Q: What is the target, and where does the binder sit?

A: It is a GIY-YIG catalytic domain protein from the Parcubacteria group. The binder, a nanobody, covers a site made of strands, helices and loops. The structures and binding effects described here are predictions, not measurements.

Q: Here are the sequences, each numbered sequentially rather than by an antibody scheme.

Target: MYYVYLLKSLIDGKYYVGHTDNLKQRLERHNKGFVVATRDRRPLVLLGEEYFNFRSEARFREYTLKNNTNERIKFYRKIDKNFIK

Starting nanobody: QVQLVETGGGLVQAGGSLRLSCAASGNTFGIALIGWFRQAPGKQRELVAAIVQFGVEYYADSVKGRFTISRDNTKGSVYLQMNSLKPEDTAVYYCAAYKKLSVSTSERYWGRGTQVTVSS

Modelled complex:
Amino acid sequence: MYYVYLLKSLIDGKYYVGHTDNLKQRLERHNKGFVVATRDRRPLVLLGEEYFNFRSEARFREYTLKNNTNERIKFYRKIDKNFIK
Amino acid sequence: QVQLVETGGGLVQAGGSLRLSCAASGNTFGIALIGWFRQAPGKQRELVAAIVQFGVEYYADSVKGRFTISRDNTKGSVYLQMNSLKPEDTAVYYCAAYKKLSVSTSERYWGRGTQVTVSS
């Protein structure tokens, strides 16, 4: 099982999108400072995820969200009920 | 559905201590993250301390060494022990939580706030 997930920084109020096969381990790495992209944005909260049977599907979804603003905003709005563009 | 209630605020002289408590009630299934924010008059609400998923603690630089966040997993309550209080700590303190409404949807809840006033 593979995941595309959404984090929110409690410091800057902004999001982070990633993929993983282990949500708990990945979130722990983020908050322990082992992920450079989010180290200075801690603490981060996992808001939600999407499930995939294959890593390639999760990778493609993550790529789409990072490169297509309309799809990214739909993803934010789906997951975070408090999202305001 | 979910209500967060802060207690323990009040008036205290500089150098004193207070202990804030936050209790969640209602439909608490899926509640994650309990943290404390504060807002002084004319300022933006800022994060003070949090316990995020898997027990990682965070403190704002302005309160490190003076404030301690803790959690009673049995009661589902979160506490903020505030020592060596300064007039600059004067603010309304808010408890915050996120609830997963589904595997792919979350919602944030705020408490009503509790006033902390530190006099010189």

Each mutant is compared with the template, the best design so far. What do V52T in CDR2 and E107T in CDR3 do?

A: V52 rests on target P43, and E107 on target K81. The calculation is indifferent, so the template stays. T52 loses its contact while T107 adds a hydrogen bond to target N82, perhaps an even trade.

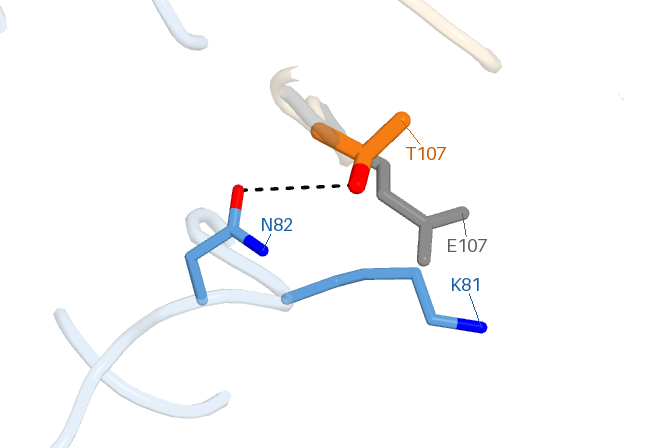
E107T beside target K81 and N82, with the old side chain gray, the new one orange and the target blue. Each close-up shows one of several predicted models, with close polar atoms joined by dashes; a bond that most other predictions lack is treated as absent in the text.

Q: What about V56I in CDR2 with S104G in CDR3?

A: V56 only grazes target N31, and S104 skims target G48, E49, K78 and I79. This mutant is strongly favored by the calculation and becomes the template. In a shifted pose, I56 packs against target L27 and E28, and the G104 backbone hydrogen-bonds to target N82. Longer reach and a more flexible loop may both help.

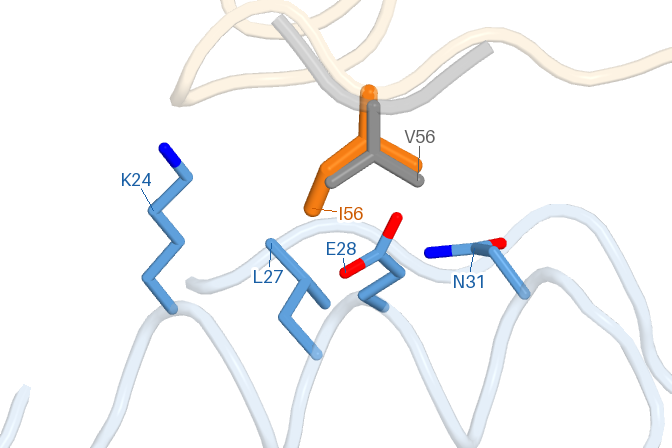
V56I near target L27, E28 and N31, with the old binder laid onto the new pose.

Q: And F54N with I56V, both in CDR2?

A: F54 lies against target K24, L27 and L46, and I56 against target L27 and E28. The calculation strongly disfavors the pair. No reliable pose emerges, possibly because both edits remove nonpolar surface from the same patch.

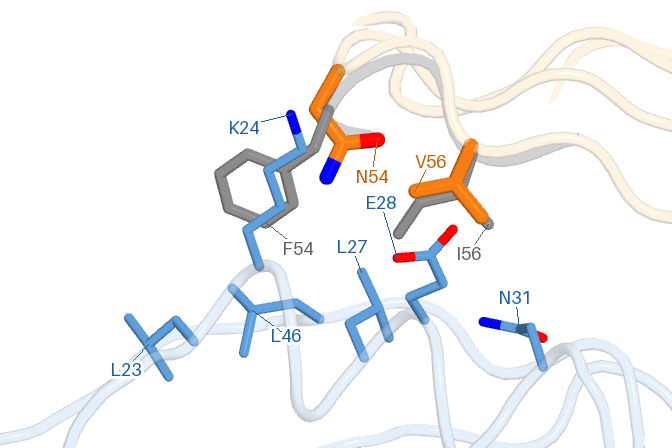
F54N and I56V near target K24, L27, E28 and L46, with the mutant laid onto the template's pose.

Q: How does A32V in CDR1 fare with K100E in CDR3?

A: A32 touches target V45, while K100 packs on target L47 and hydrogen-bonds to the target L46 backbone. The mutant is heavily disfavored. The pose moves, V32 has no stable partner, and E100 only brushes target L47. Glutamate cannot donate lysine's hydrogen bond, though either edit could be responsible.

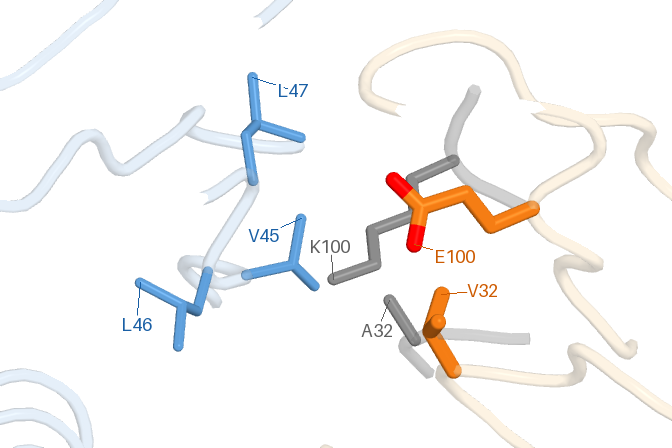
K100E and A32V beside target V45, L46 and L47.

Q: What about K100W alone?

A: It replaces that same lysine at target L46 and L47, and is also strongly disfavored by the calculation. W100 hardly reaches either residue, suggesting that a bulky, rigid ring fits poorly here.

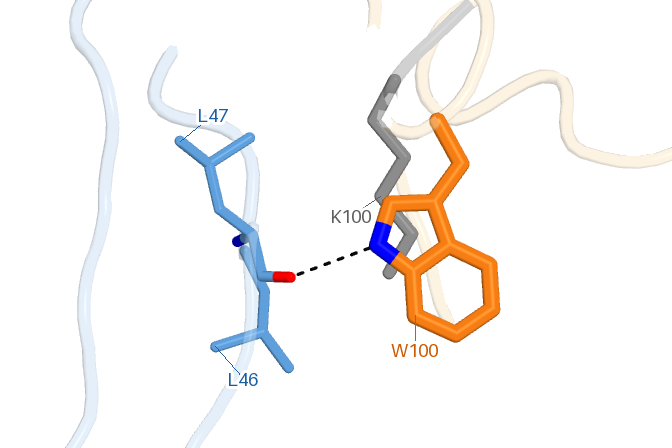
K100W beside target L46 and L47.

Q: And A32L alone?

A: A32 sits on target V45. The calculation favors this edit, and it joins the template. L32 keeps that contact, probably covering the nonpolar valine more fully, and binder K100 and G104 gain hydrogen bonds to the target backbone.

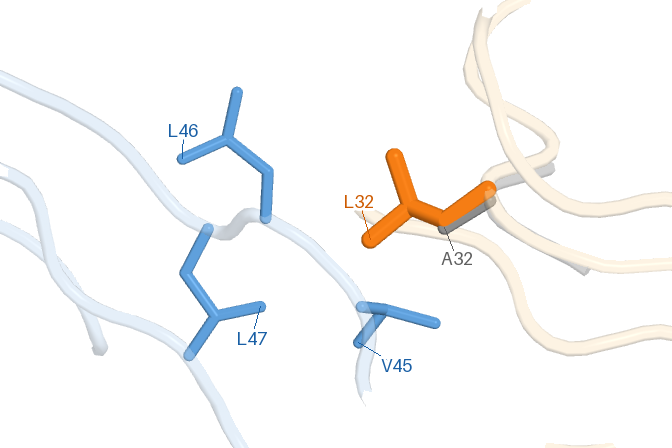
A32L beside target V45, L46 and L47.

Q: What does F54N do by itself?

A: It removes the ring lying on target K24, L27 and L46, and is disfavored. N54 only skims target L27, E28 and N31, the pose shifts, and binder L32 and L33 lose contacts. The ring appears to anchor the binder.

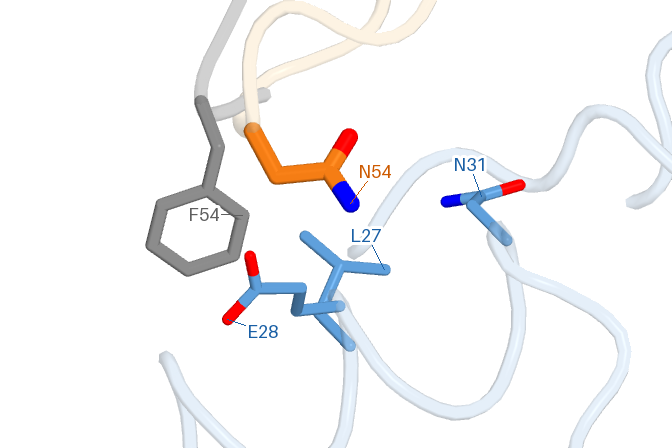
F54N near target L27, E28 and N31, with the old binder laid onto the new pose.

Q: And F54P?

A: Giving up the same ring contacts for proline is likewise disfavored by the calculation. P54 finds no lasting partner and the pose moves again, so a compact nonpolar residue seems insufficient.

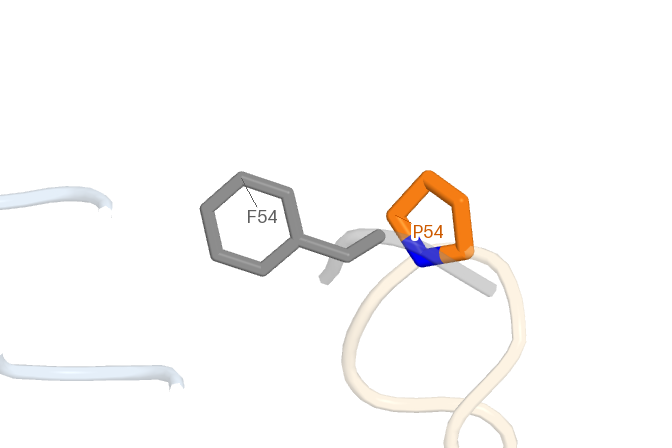
F54P, with the old binder laid onto the new pose and no target residue close enough to draw.

Q: What happens with Q53M and E57Q in CDR2?

A: Q53 packs on target L27 and L46 and hydrogen-bonds to the latter's backbone; the E57 backbone bonds to target K32. The calculation disfavors this mutant by a wide margin. The pose shifts, M53 lies on target K24 and L27, and Q57 loses contact. The missing hydrogen bonds may explain it, but neither edit is isolated.

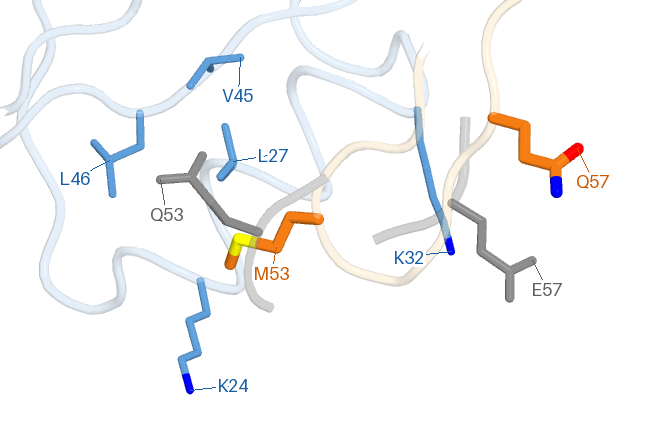
Q53M and E57Q near target K24, L27, K32 and L46.

Q: How about L32D with S106Q in CDR3?

A: L32 covers target V45, and the S106 backbone hydrogen-bonds to target N82. Together the edits are strongly disfavored. D32 has no steady contact, and Q106 only grazes target K8 and N82. A charge probably suits the valine poorly, although Q106 may share the blame.

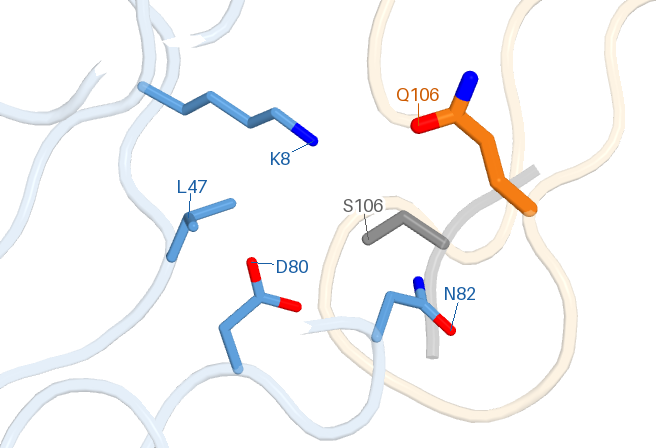
S106Q near target K8, L47, D80 and N82.

Q: And I56V with Y98F in CDR3?

A: I56 contacts target L27 and E28, and Y98 target L10 and V45. The calculation disfavors the combination. F98 keeps its partners but V56 loses target L27, making the shorter side chain the likelier cause.

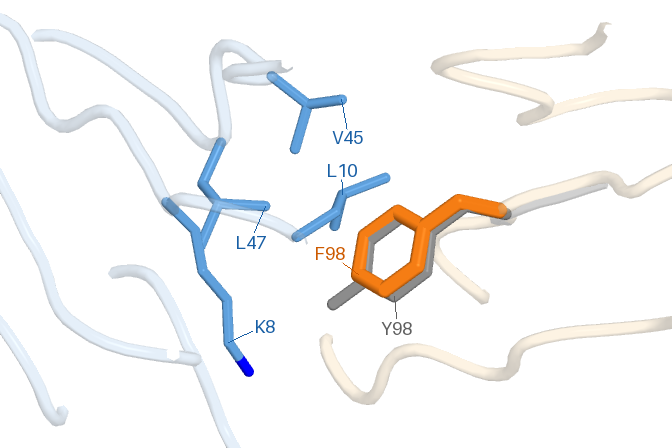
Y98F near target K8, L10, V45 and L47.

Q: What of Y58I in CDR2 with G104N?

A: Y58 leans on target R42, and G104 shares a backbone hydrogen bond with target K81. The mutant is neither favored nor disfavored, leaving the template unchanged. I58 packs on target N31 and P43, while N104 keeps the bond and adds packing. Binder K100 loses its bond to target I79, perhaps offsetting these gains.

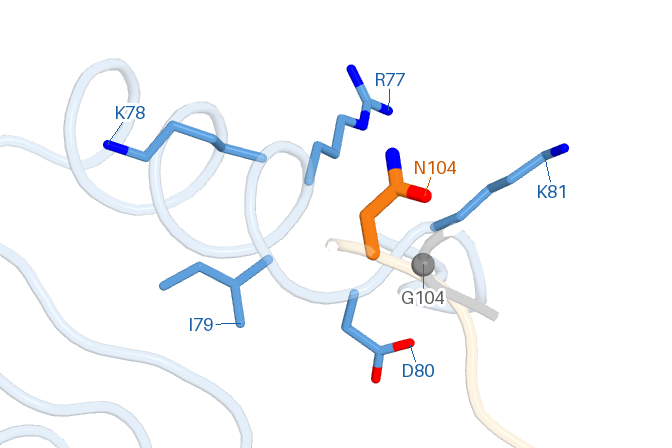
G104N beside target I79, D80 and K81.

Q: And G104A alone?

A: That glycine holds the backbone bond to target K81, yet the calculation shows no preference, and the template stands. A104 loses contact, but binder E107 gains a salt bridge to target K8, so the loop may compensate.

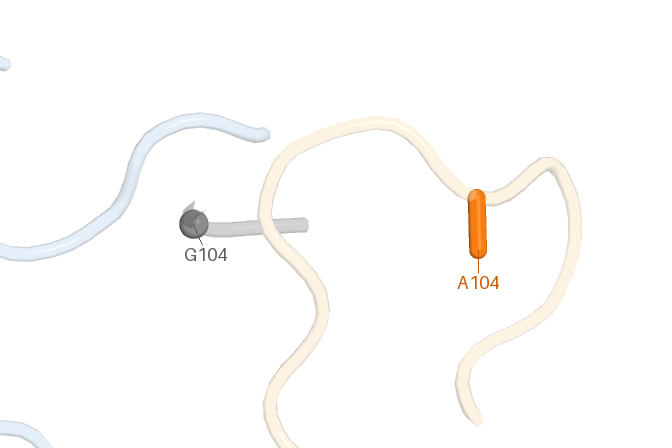
G104A, with the old binder laid onto the new pose and no target residue close enough to draw.

Q: How does F54Y with Y98V do?

A: F54 touches target K24, L27 and L46, and Y98 target L10 and V45. The mutant comes out about level and is not kept. Y54 retains target K24 and L27, and V98 retains target L10. An aromatic ring seems more important at 54 than at 98.

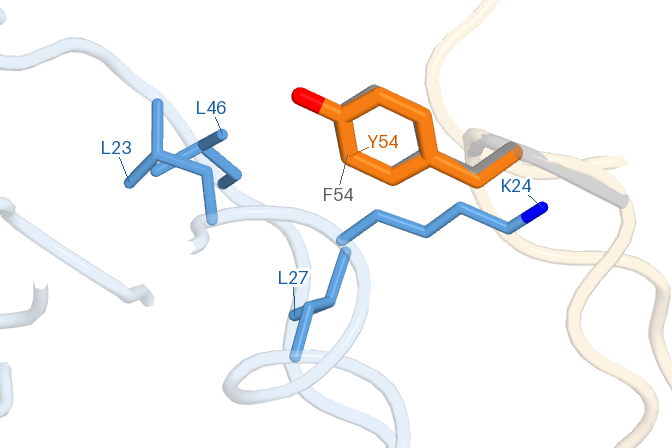
F54Y beside target L23, K24, L27 and L46.

Q: What about Y58L with G104I?

A: Y58 rests on target R42, and G104 bonds to the target K81 backbone. This pair is favored by the calculation and becomes the template. L58 packs on target P43, while I104 just brushes target Y15. Binder F29 and F54 also gain target F83 and L23, respectively. Better nonpolar packing may be the reason, but neither edit can be credited alone.

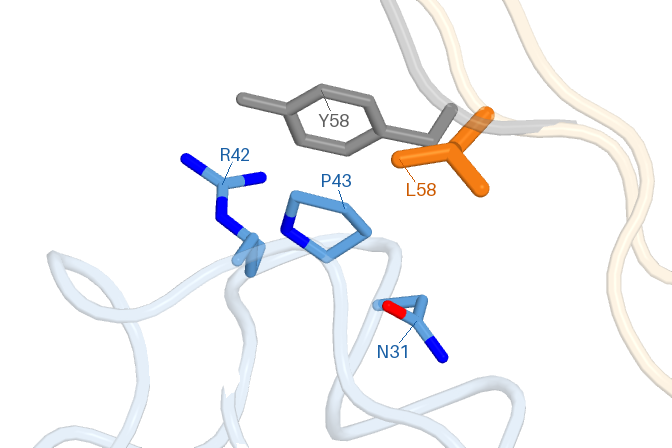
Y58L near target N31, R42 and P43.

Q: And K100A?

A: K100 now hydrogen-bonds to the target L47 backbone and packs on target L47 and F83. The calculation is neutral, so lysine stays. A100 keeps target F83, and binder V103 picks up target L47. In this template the positive charge appears dispensable.

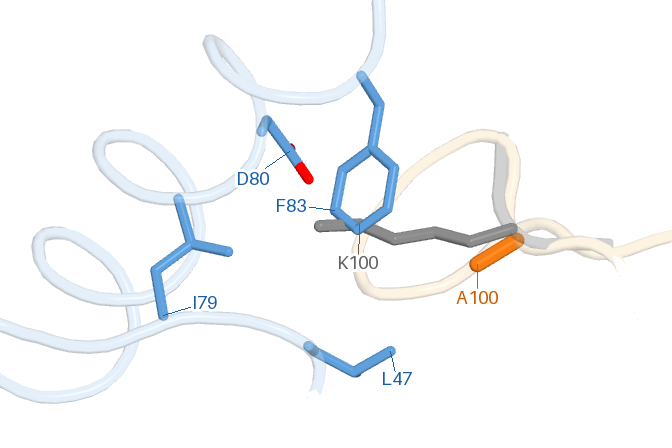
K100A near target L47, I79, D80 and F83.

Q: What does I56M do?

A: I56 packs on target L27 and E28. The edit is disfavored by the calculation. M56 keeps both partners, but binder E57 loses its bond to target K32, and binder L58 leaves target P43. Branched isoleucine may hold the loop better than flexible methionine.

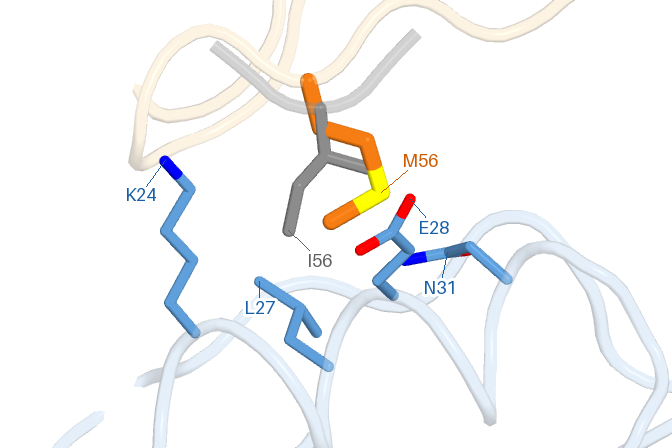
I56M beside target K24, L27, E28 and N31.

Q: Which design is best overall?

A: The one carrying A32L, V56I, Y58L and S104I, which the calculation strongly favors over the start, with a confidently predicted interface.

Final nanobody: QVQLVETGGGLVQAGGSLRLSCAASGNTFGILLIGWFRQAPGKQRELVAAIVQFGIELYADSVKGRFTISRDNTKGSVYLQMNSLKPEDTAVYYCAAYKKLSVITSERYWGRGTQVTVSS

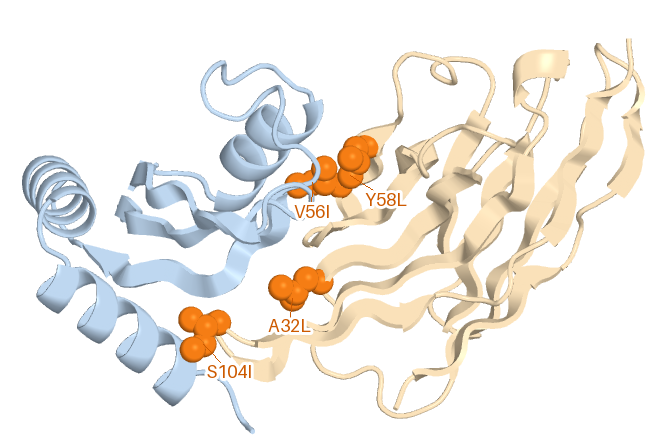
The final complex, with the target pale blue, the binder pale orange and side chains that differ from the start as orange spheres.

Q: What does this target want from a binder?

A: The predictions favor nonpolar packing supported by backbone hydrogen bonds. On the binder, that means an aromatic ring at 54 and isoleucine at 56 against the target helix around L27, leucine at 32 on target V45, and possibly leucine at 58 on target P43. Binder Q53 and E57 supply hydrogen bonds, L33 and Y98 cover target L10, and V103 nestles among target L6, Y15, Y76 and I79. Binder position 104 tolerates varied side chains, and 100 accepts lysine or alanine.

The predictions argue against asparagine or proline at 54, methionine at 56 and tryptophan at 100. Valine at 56, valine or aspartate at 32, glutamate at 100, glutamine at 106 and the Q53M and E57Q pair are also suspect, though they are disfavored only in combinations.